Q: The target is a GntR family transcriptional regulator from Gammaproteobacteria: MSAVPLPVDTDRPLAEQIRRALSDEILGGALPPGTRLDEIALARRFDVSRTPVREALREMASAGLVEHQHRRGVFVIEIPDQRLAEMFEYAAEMEAVCARMAAVKMTRAEREELLAVHLDSHVHVVNEDVDAYDAANLRFHERLFSGCHNSYLFEAAMAARSRVLAYRRVQFTVGDRLSTSFAEHSGIVMAIVRGESEHAAEQIRDHVLSAHRTSQNYLGRRAPREEDDQSSQVS

The starting binder is a nanobody: QLQLVESGGGLVQAGGSLRLSCTASGSIDIAGWFRQGPGKEREFVASINWDTDFIYYVDSVKGRFTISRDNAKNTLYLQMNSLKSEDTAVYYCAALTESGFEVYFHWGKGTRVTVSS

Structure prediction before any mutation:
Amino acid sequence: MSAVPLPVDTDRPLAEQIRRALSDEILGGALPPGTRLDEIALARRFDVSRTPVREALREMASAGLVEHQHRRGVFVIEIPDQRLAEMFEYAAEMEAVCARMAAVKMTRAEREELLAVHLDSHVHVVNEDVDAYDAANLRFHERLFSGCHNSYLFEAAMAARSRVLAYRRVQFTVGDRLSTSFAEHSGIVMAIVRGESEHAAEQIRDHVLSAHRTSQNYLGRRAPREEDDQSSQVS
Amino acid sequence: QLQLVESGGGLVQAGGSLRLSCTASGSIDIAGWFRQGPGKEREFVASINWDTDFIYYVDSVKGRFTISRDNAKNTLYLQMNSLKSEDTAVYYCAALTESGFEVYFHWGKGTRVTVSS
């Protein structure tokens, strides 16, 4: 069986590069809620045409990072914590259904390929390469979801994951999250290889919710704006 | 803490054979070999599921390399036949272990294989 090719991060489409940069600035606090994003100004900033900028902004809107206000343009927004929790809960359940089915329906070759893809990604943990691990992480989940052998579920899980992708990406900059994510994937792969359908579902659900918690830690540690919670931290 | 100790590396002519060994200090769930060639990133080579003997090889070594284990000696092997210059690399033993519902990944220190033309 041929190895699954690793992603080449430097060859990402322009829209993806723009989306990642702006999402990081928003989630990092450099572009606060209410900030207007000017399509023409962004095109100049990134030295690109307007098309990839428009595409990036559309993807960010579907992820809840910006919104289009009729006749006023595109604005940075902050979704409520409860709304974000619901997005992650939905993603967790969709991915869990796929993992449950994959543990039963994957062929031996597919299970072995998933294990190989997973093992190949460890070099990115060793090298502390967030971008390469993020790309490998996407490929791991795609392989896993395809193992459910139901194209409707695959598409639903991919769409659910896409909505929380920016939040899941920033988690990899937090502490030991690369190594922890790899360990969580190891548990998922072990359950799938063993055909343990309910355990695989539980493992991936916990993995997605762990990503949510870690992304919230990232958001809580961005540049301070409020002083009310610091008194409890110094006691 | 699990320790993995590789041995068996060396200099060999193209077309030749070499056998690598890796002895583990504790129990293993999945074991495998990785390699890192000159100027390249580390890459996966082969793995074996310690419980089921499921074996996987990357295409570039399939049919030339054989992974195996000796449970009594807690040792992983890689028999490398029909060696090519592109097989020149530091070869690392690796293992996944499960303890208390946690899964851990471990590396050996590596053993150098040089294939001369």

How does it sit?

A: It lies against the target's helices. Binder I30, F34, F44 and L96 cover a hydrophobic patch formed by target L115, A116, L119 and M190. Binder F54 and Y56 lie along target R108 to A116, binder F105 and W107 meet target H122, and binder D29 and E98 form salt bridges with target R194. Numbering is sequential along each chain, without an antibody scheme. All structures and binding effects here are computed, not measured.

Q: What does F54L do to the binder?

A: Predicted binding is about the same, so the start remains the running best. Leucine keeps the contact with target R108 and adds E112, suggesting that the ring is dispensable.

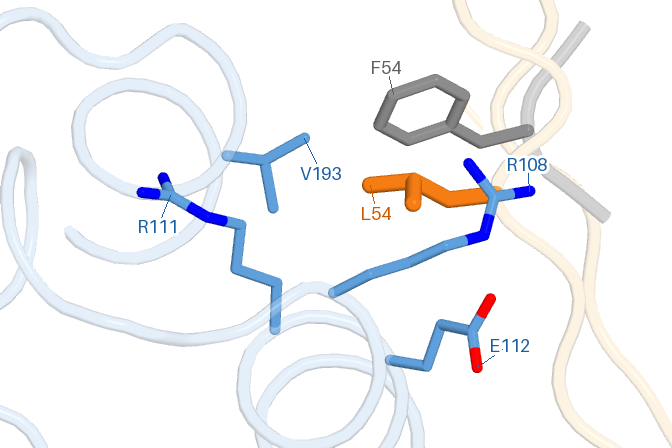
F54L is shown with the old side chain gray, the new one orange, and target R108, R111, E112 and V193 blue. In every panel, a dashed line is a polar contact in that particular model; the description keeps to bonds found in a majority of the models.

Q: And I30L?

A: It ranks far lower. Isoleucine rests against target L115 and M190, whereas the leucine variant cannot be placed reliably. The two residues are the same size, so the branching probably matters.

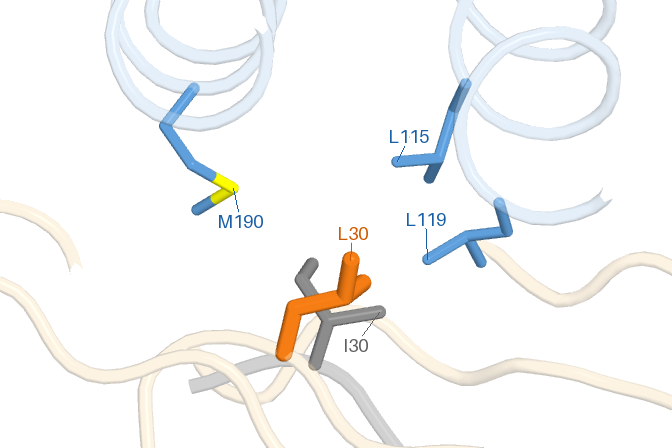
I30L appears beside target L115, L119 and M190.

Q: What about S47L?

A: The predicted effect is neutral, and the change is not kept. Serine only grazes target L115 and L119, while leucine packs against both and A116. Added contact need not improve a design.

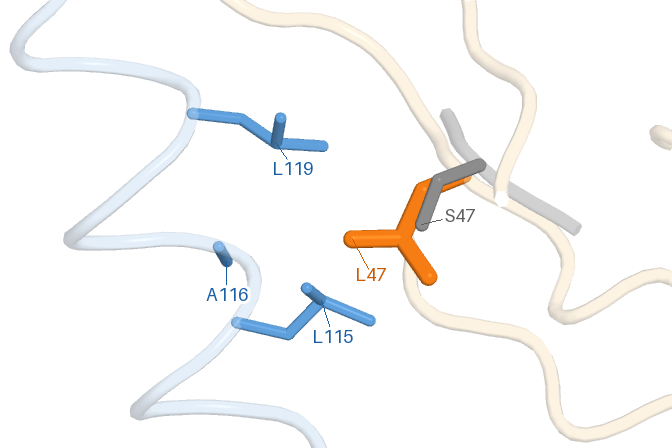
S47L is drawn with target L115, A116 and L119.

Q: How does W50Y fare?

A: It is predicted to bind more tightly and becomes the running best. Neither side chain touches the target consistently, so the benefit may be indirect. Binder D51 gains a salt bridge to target R194 and binder F34 reaches target V123, though binder I30 leaves target M190.

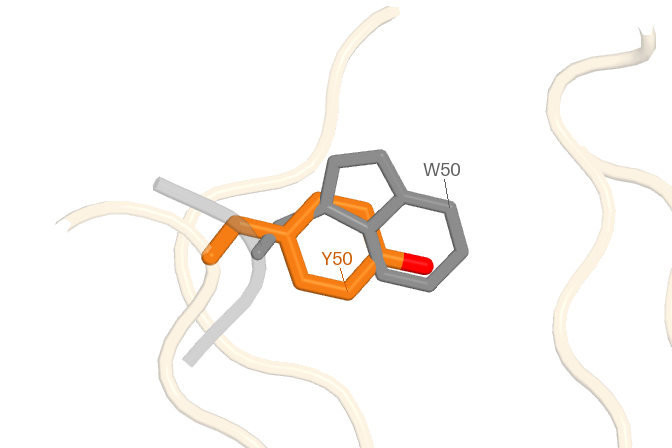
W50Y is shown with no target residue near enough to draw.

Q: What happens with L96N?

A: Predicted binding is much weaker. Leucine contacts target L119 in the starting complex, and with asparagine no dependable pose emerges. Burying a polar amide in this hydrophobic patch is probably costly.

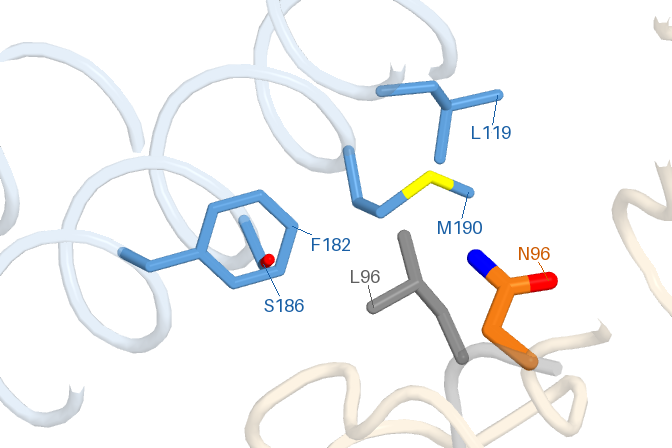
L96N appears among target L119, F182, S186 and M190.

Q: And F54Y+Y56A+V103I?

A: This step ranks far lower. Beforehand, binder F54 touches target R108 and E112, Y56 touches target E112 and A116, and V103 touches target S186, G187 and M190. Afterwards the binder's placement is uncertain, and no single change can be blamed.

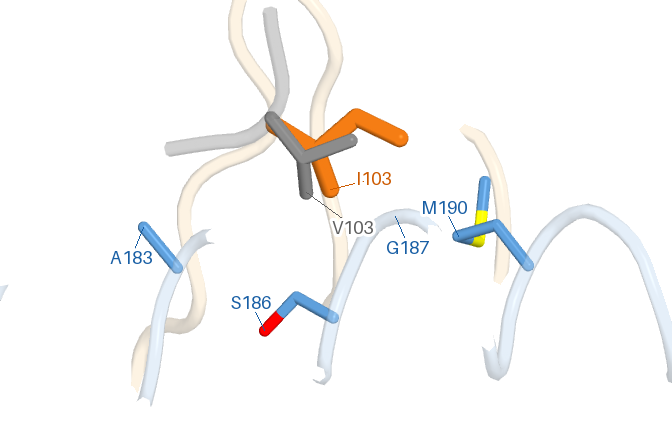
V103I is shown with target A183, S186, G187 and M190.

Q: What does F105Y do?

A: The predicted effect is strongly negative. Phenylalanine nestles against target L119, H122 and F182, but the tyrosine variant has no reliable pose. Its added hydroxyl may lack room or a hydrogen-bond partner.

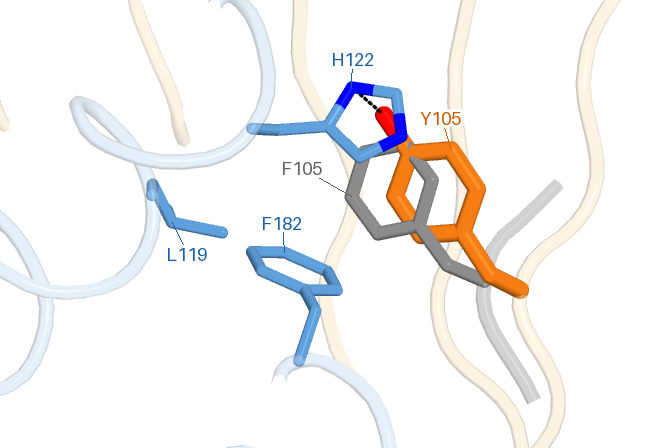
F105Y is drawn beside target L119, H122 and F182.

Q: How about F54W+E98Y+F105L?

A: It is predicted to bind far more weakly. The step removes the charge that binder E98 pairs with target R194, enlarges the side chain by target R108 and E112, and shrinks the one by target H122 and F182. The resulting complex is too uncertain to show which matters.

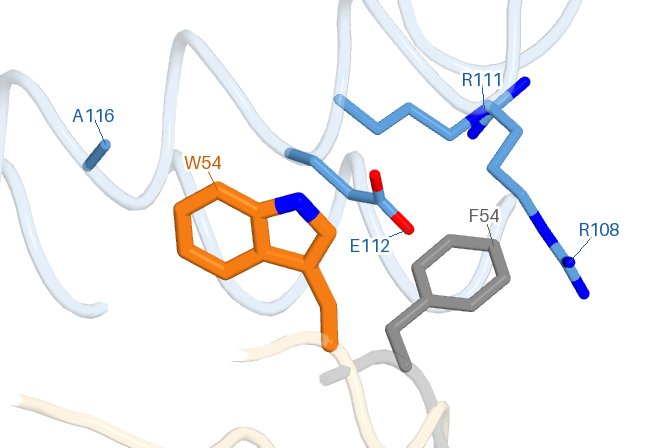
F54W appears with target R108, R111, E112 and A116.

Q: What follows from F101G?

A: It ranks higher and joins W50Y in the running best. Neither residue makes a lasting target contact, although binder I30 regains target M190. Glycine may let the loop settle differently, but the contacts give no direct explanation.

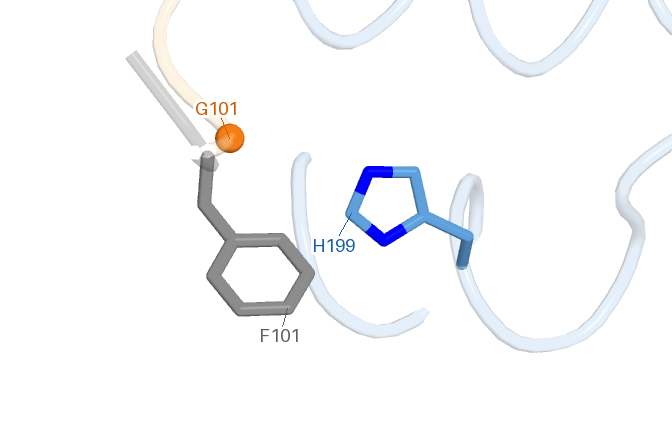
F101G is shown near target H199.

Q: And F105Y on this background?

A: Predicted binding is again much weaker. Phenylalanine's packing against target H122 and F182 gives way to an uncertain pose, so the hydroxyl is disfavored in both backgrounds.

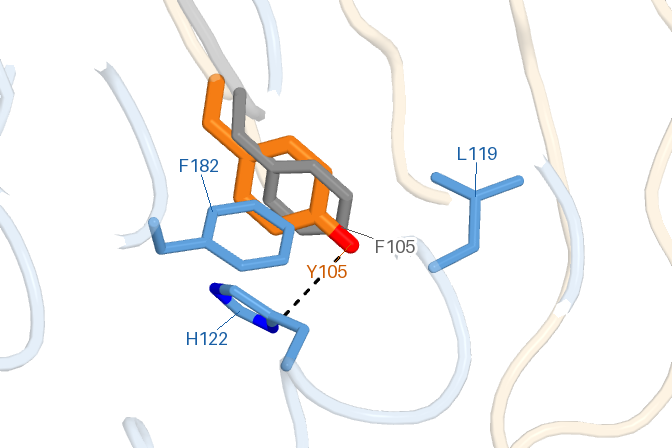
F105Y appears with target L119, H122 and F182.

Q: What about D29V+F54Y+F105H?

A: It ranks far lower. Binder V29 still touches target M190 but loses the salt bridge to R194. Binder Y54 keeps target E112 but not R108, and binder H105 keeps target F182 while trading H122 for a hydrogen bond to S186. Binder T52 gains hydrogen bonds to target R108 and E112. The lost charge pairing and packing plausibly outweigh these gains, though the changes cannot be separated.

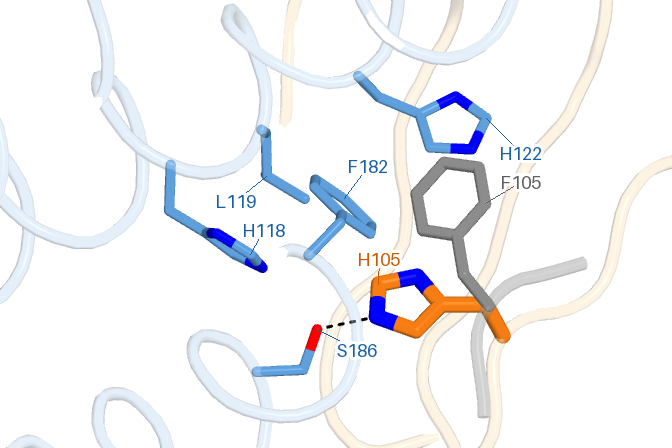
F105H is drawn among target H118, L119, H122, F182 and S186.

Q: How does Y56L do?

A: It is predicted to bind much more weakly. Tyrosine lies against target A116, and the leucine variant finds no trustworthy placement. A broad ring may cover the surface around that small alanine better.

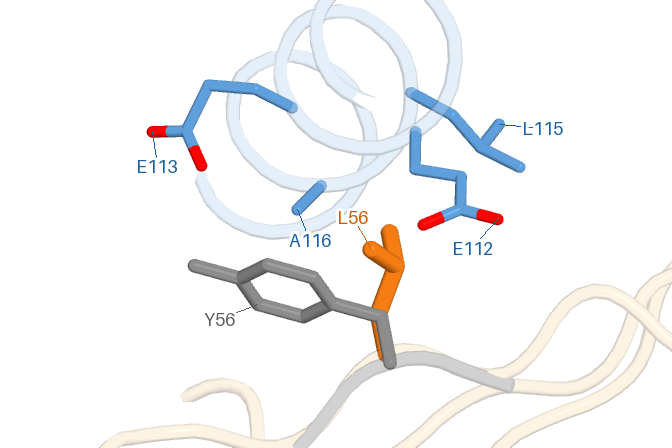
Y56L is laid onto the earlier design's pose beside target E112, E113, L115 and A116.

Q: And F105S?

A: The predicted effect is negative. Where phenylalanine packs against target H122 and F182, serine only brushes F182, and binder W107 also loses target V126. Serine probably leaves the site underfilled.

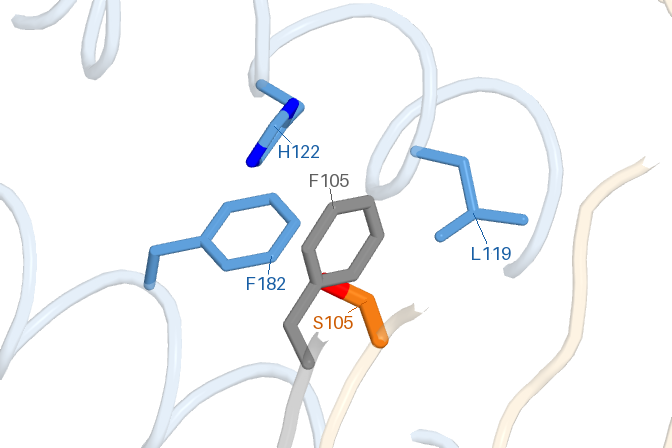
F105S is shown with target L119, H122 and F182.

Q: What comes of Y50R+F54L+F105L?

A: Predicted binding is stronger, making this the running best. Binder L54 adds target R111 and V193 to R108 and E112, and the backbones of its neighbors D53 and I55 hydrogen-bond to target R108 and E112, respectively. Binder L105 retains target H122 and F182, while position 50 still has no steady contact. Binder I30, R42 and D51 lose their contacts with target M190, V123 and R194, respectively. The closer fit around L54 may help, but F54L alone is neutral in the starting design, so credit belongs to the combination.

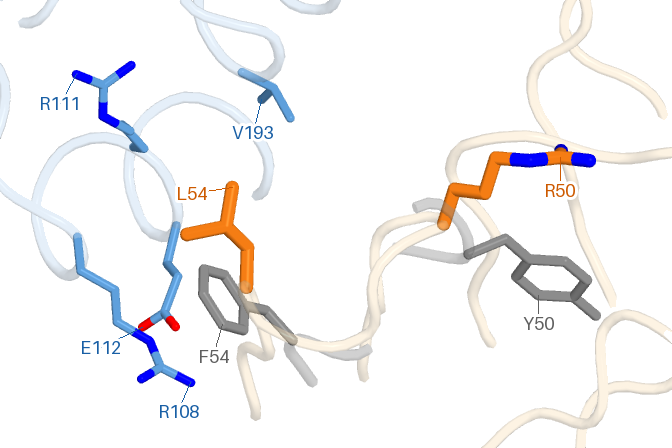
F54L and Y50R are shown with target R108, R111, E112 and V193.

Q: What about R50H+T52G+E102K?

A: It ranks higher, and all three changes carry forward. None of these positions holds a target contact before or after. Elsewhere, binder I30 gains target L119 and M190 and binder F34 gains target V123, while binder Y56 loses target E112. The binder may sit better on the hydrophobic patch, but which change is responsible is unclear.

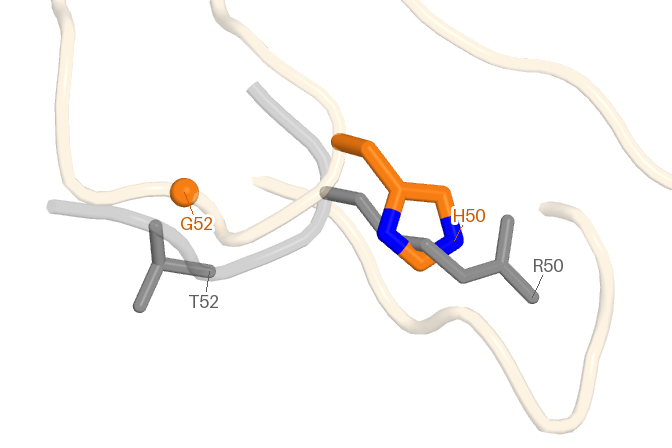
R50H and T52G appear with no target residue close enough to draw.

Q: And V103A?

A: Predicted binding is essentially unchanged, so valine stays. Valine touches target S186, G187 and M190; alanine keeps S186 and adds a backbone hydrogen bond to target A183. That bond and shifts elsewhere may offset the lost packing.

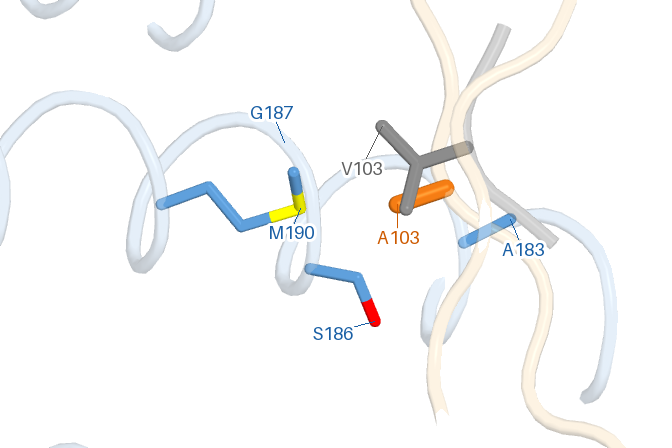
V103A is drawn with target A183, S186, G187 and M190.

Q: Which design ranks highest overall?

A: The one carrying W50H+T52G+F54L+F101G+E102K+F105L relative to the start. It is predicted to bind far more tightly than the start, with a confidently modelled interface. Its sequence is: QLQLVESGGGLVQAGGSLRLSCTASGSIDIAGWFRQGPGKEREFVASINHDGDLIYYVDSVKGRFTISRDNAKNTLYLQMNSLKSEDTAVYYCAALTESGGKVYLHWGKGTRVTVSS

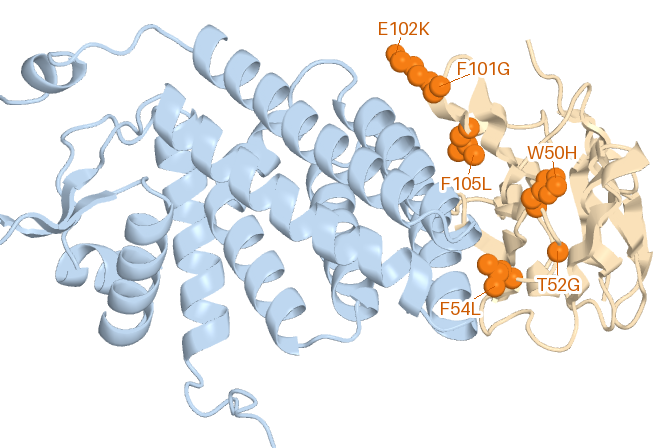
The whole final complex shows the target in pale blue, the binder in pale orange, and side chains that differ from the start as orange spheres.

Q: What does this target want from a binder?

A: The predictions favor hydrophobic cover over target L115, A116, L119 and M190, supplied by binder I30, F34, F44 and L96, with the ring of Y56 alongside. Against target H122 and F182, they favor phenylalanine or, in the combination seen here, leucine at binder 105, with binder W107 also engaging H122. Acidic residues at binder 29 and 98 pair with target R194 and seem worth keeping, though neither is changed alone.

Binder 54 accepts leucine, 47 and 103 allow some variation in size, and positions without steady contacts, such as 50 and 101, can still improve predicted binding. The predictions argue against leucine at 30 or 56, a polar amide at 96, and tyrosine or serine at 105.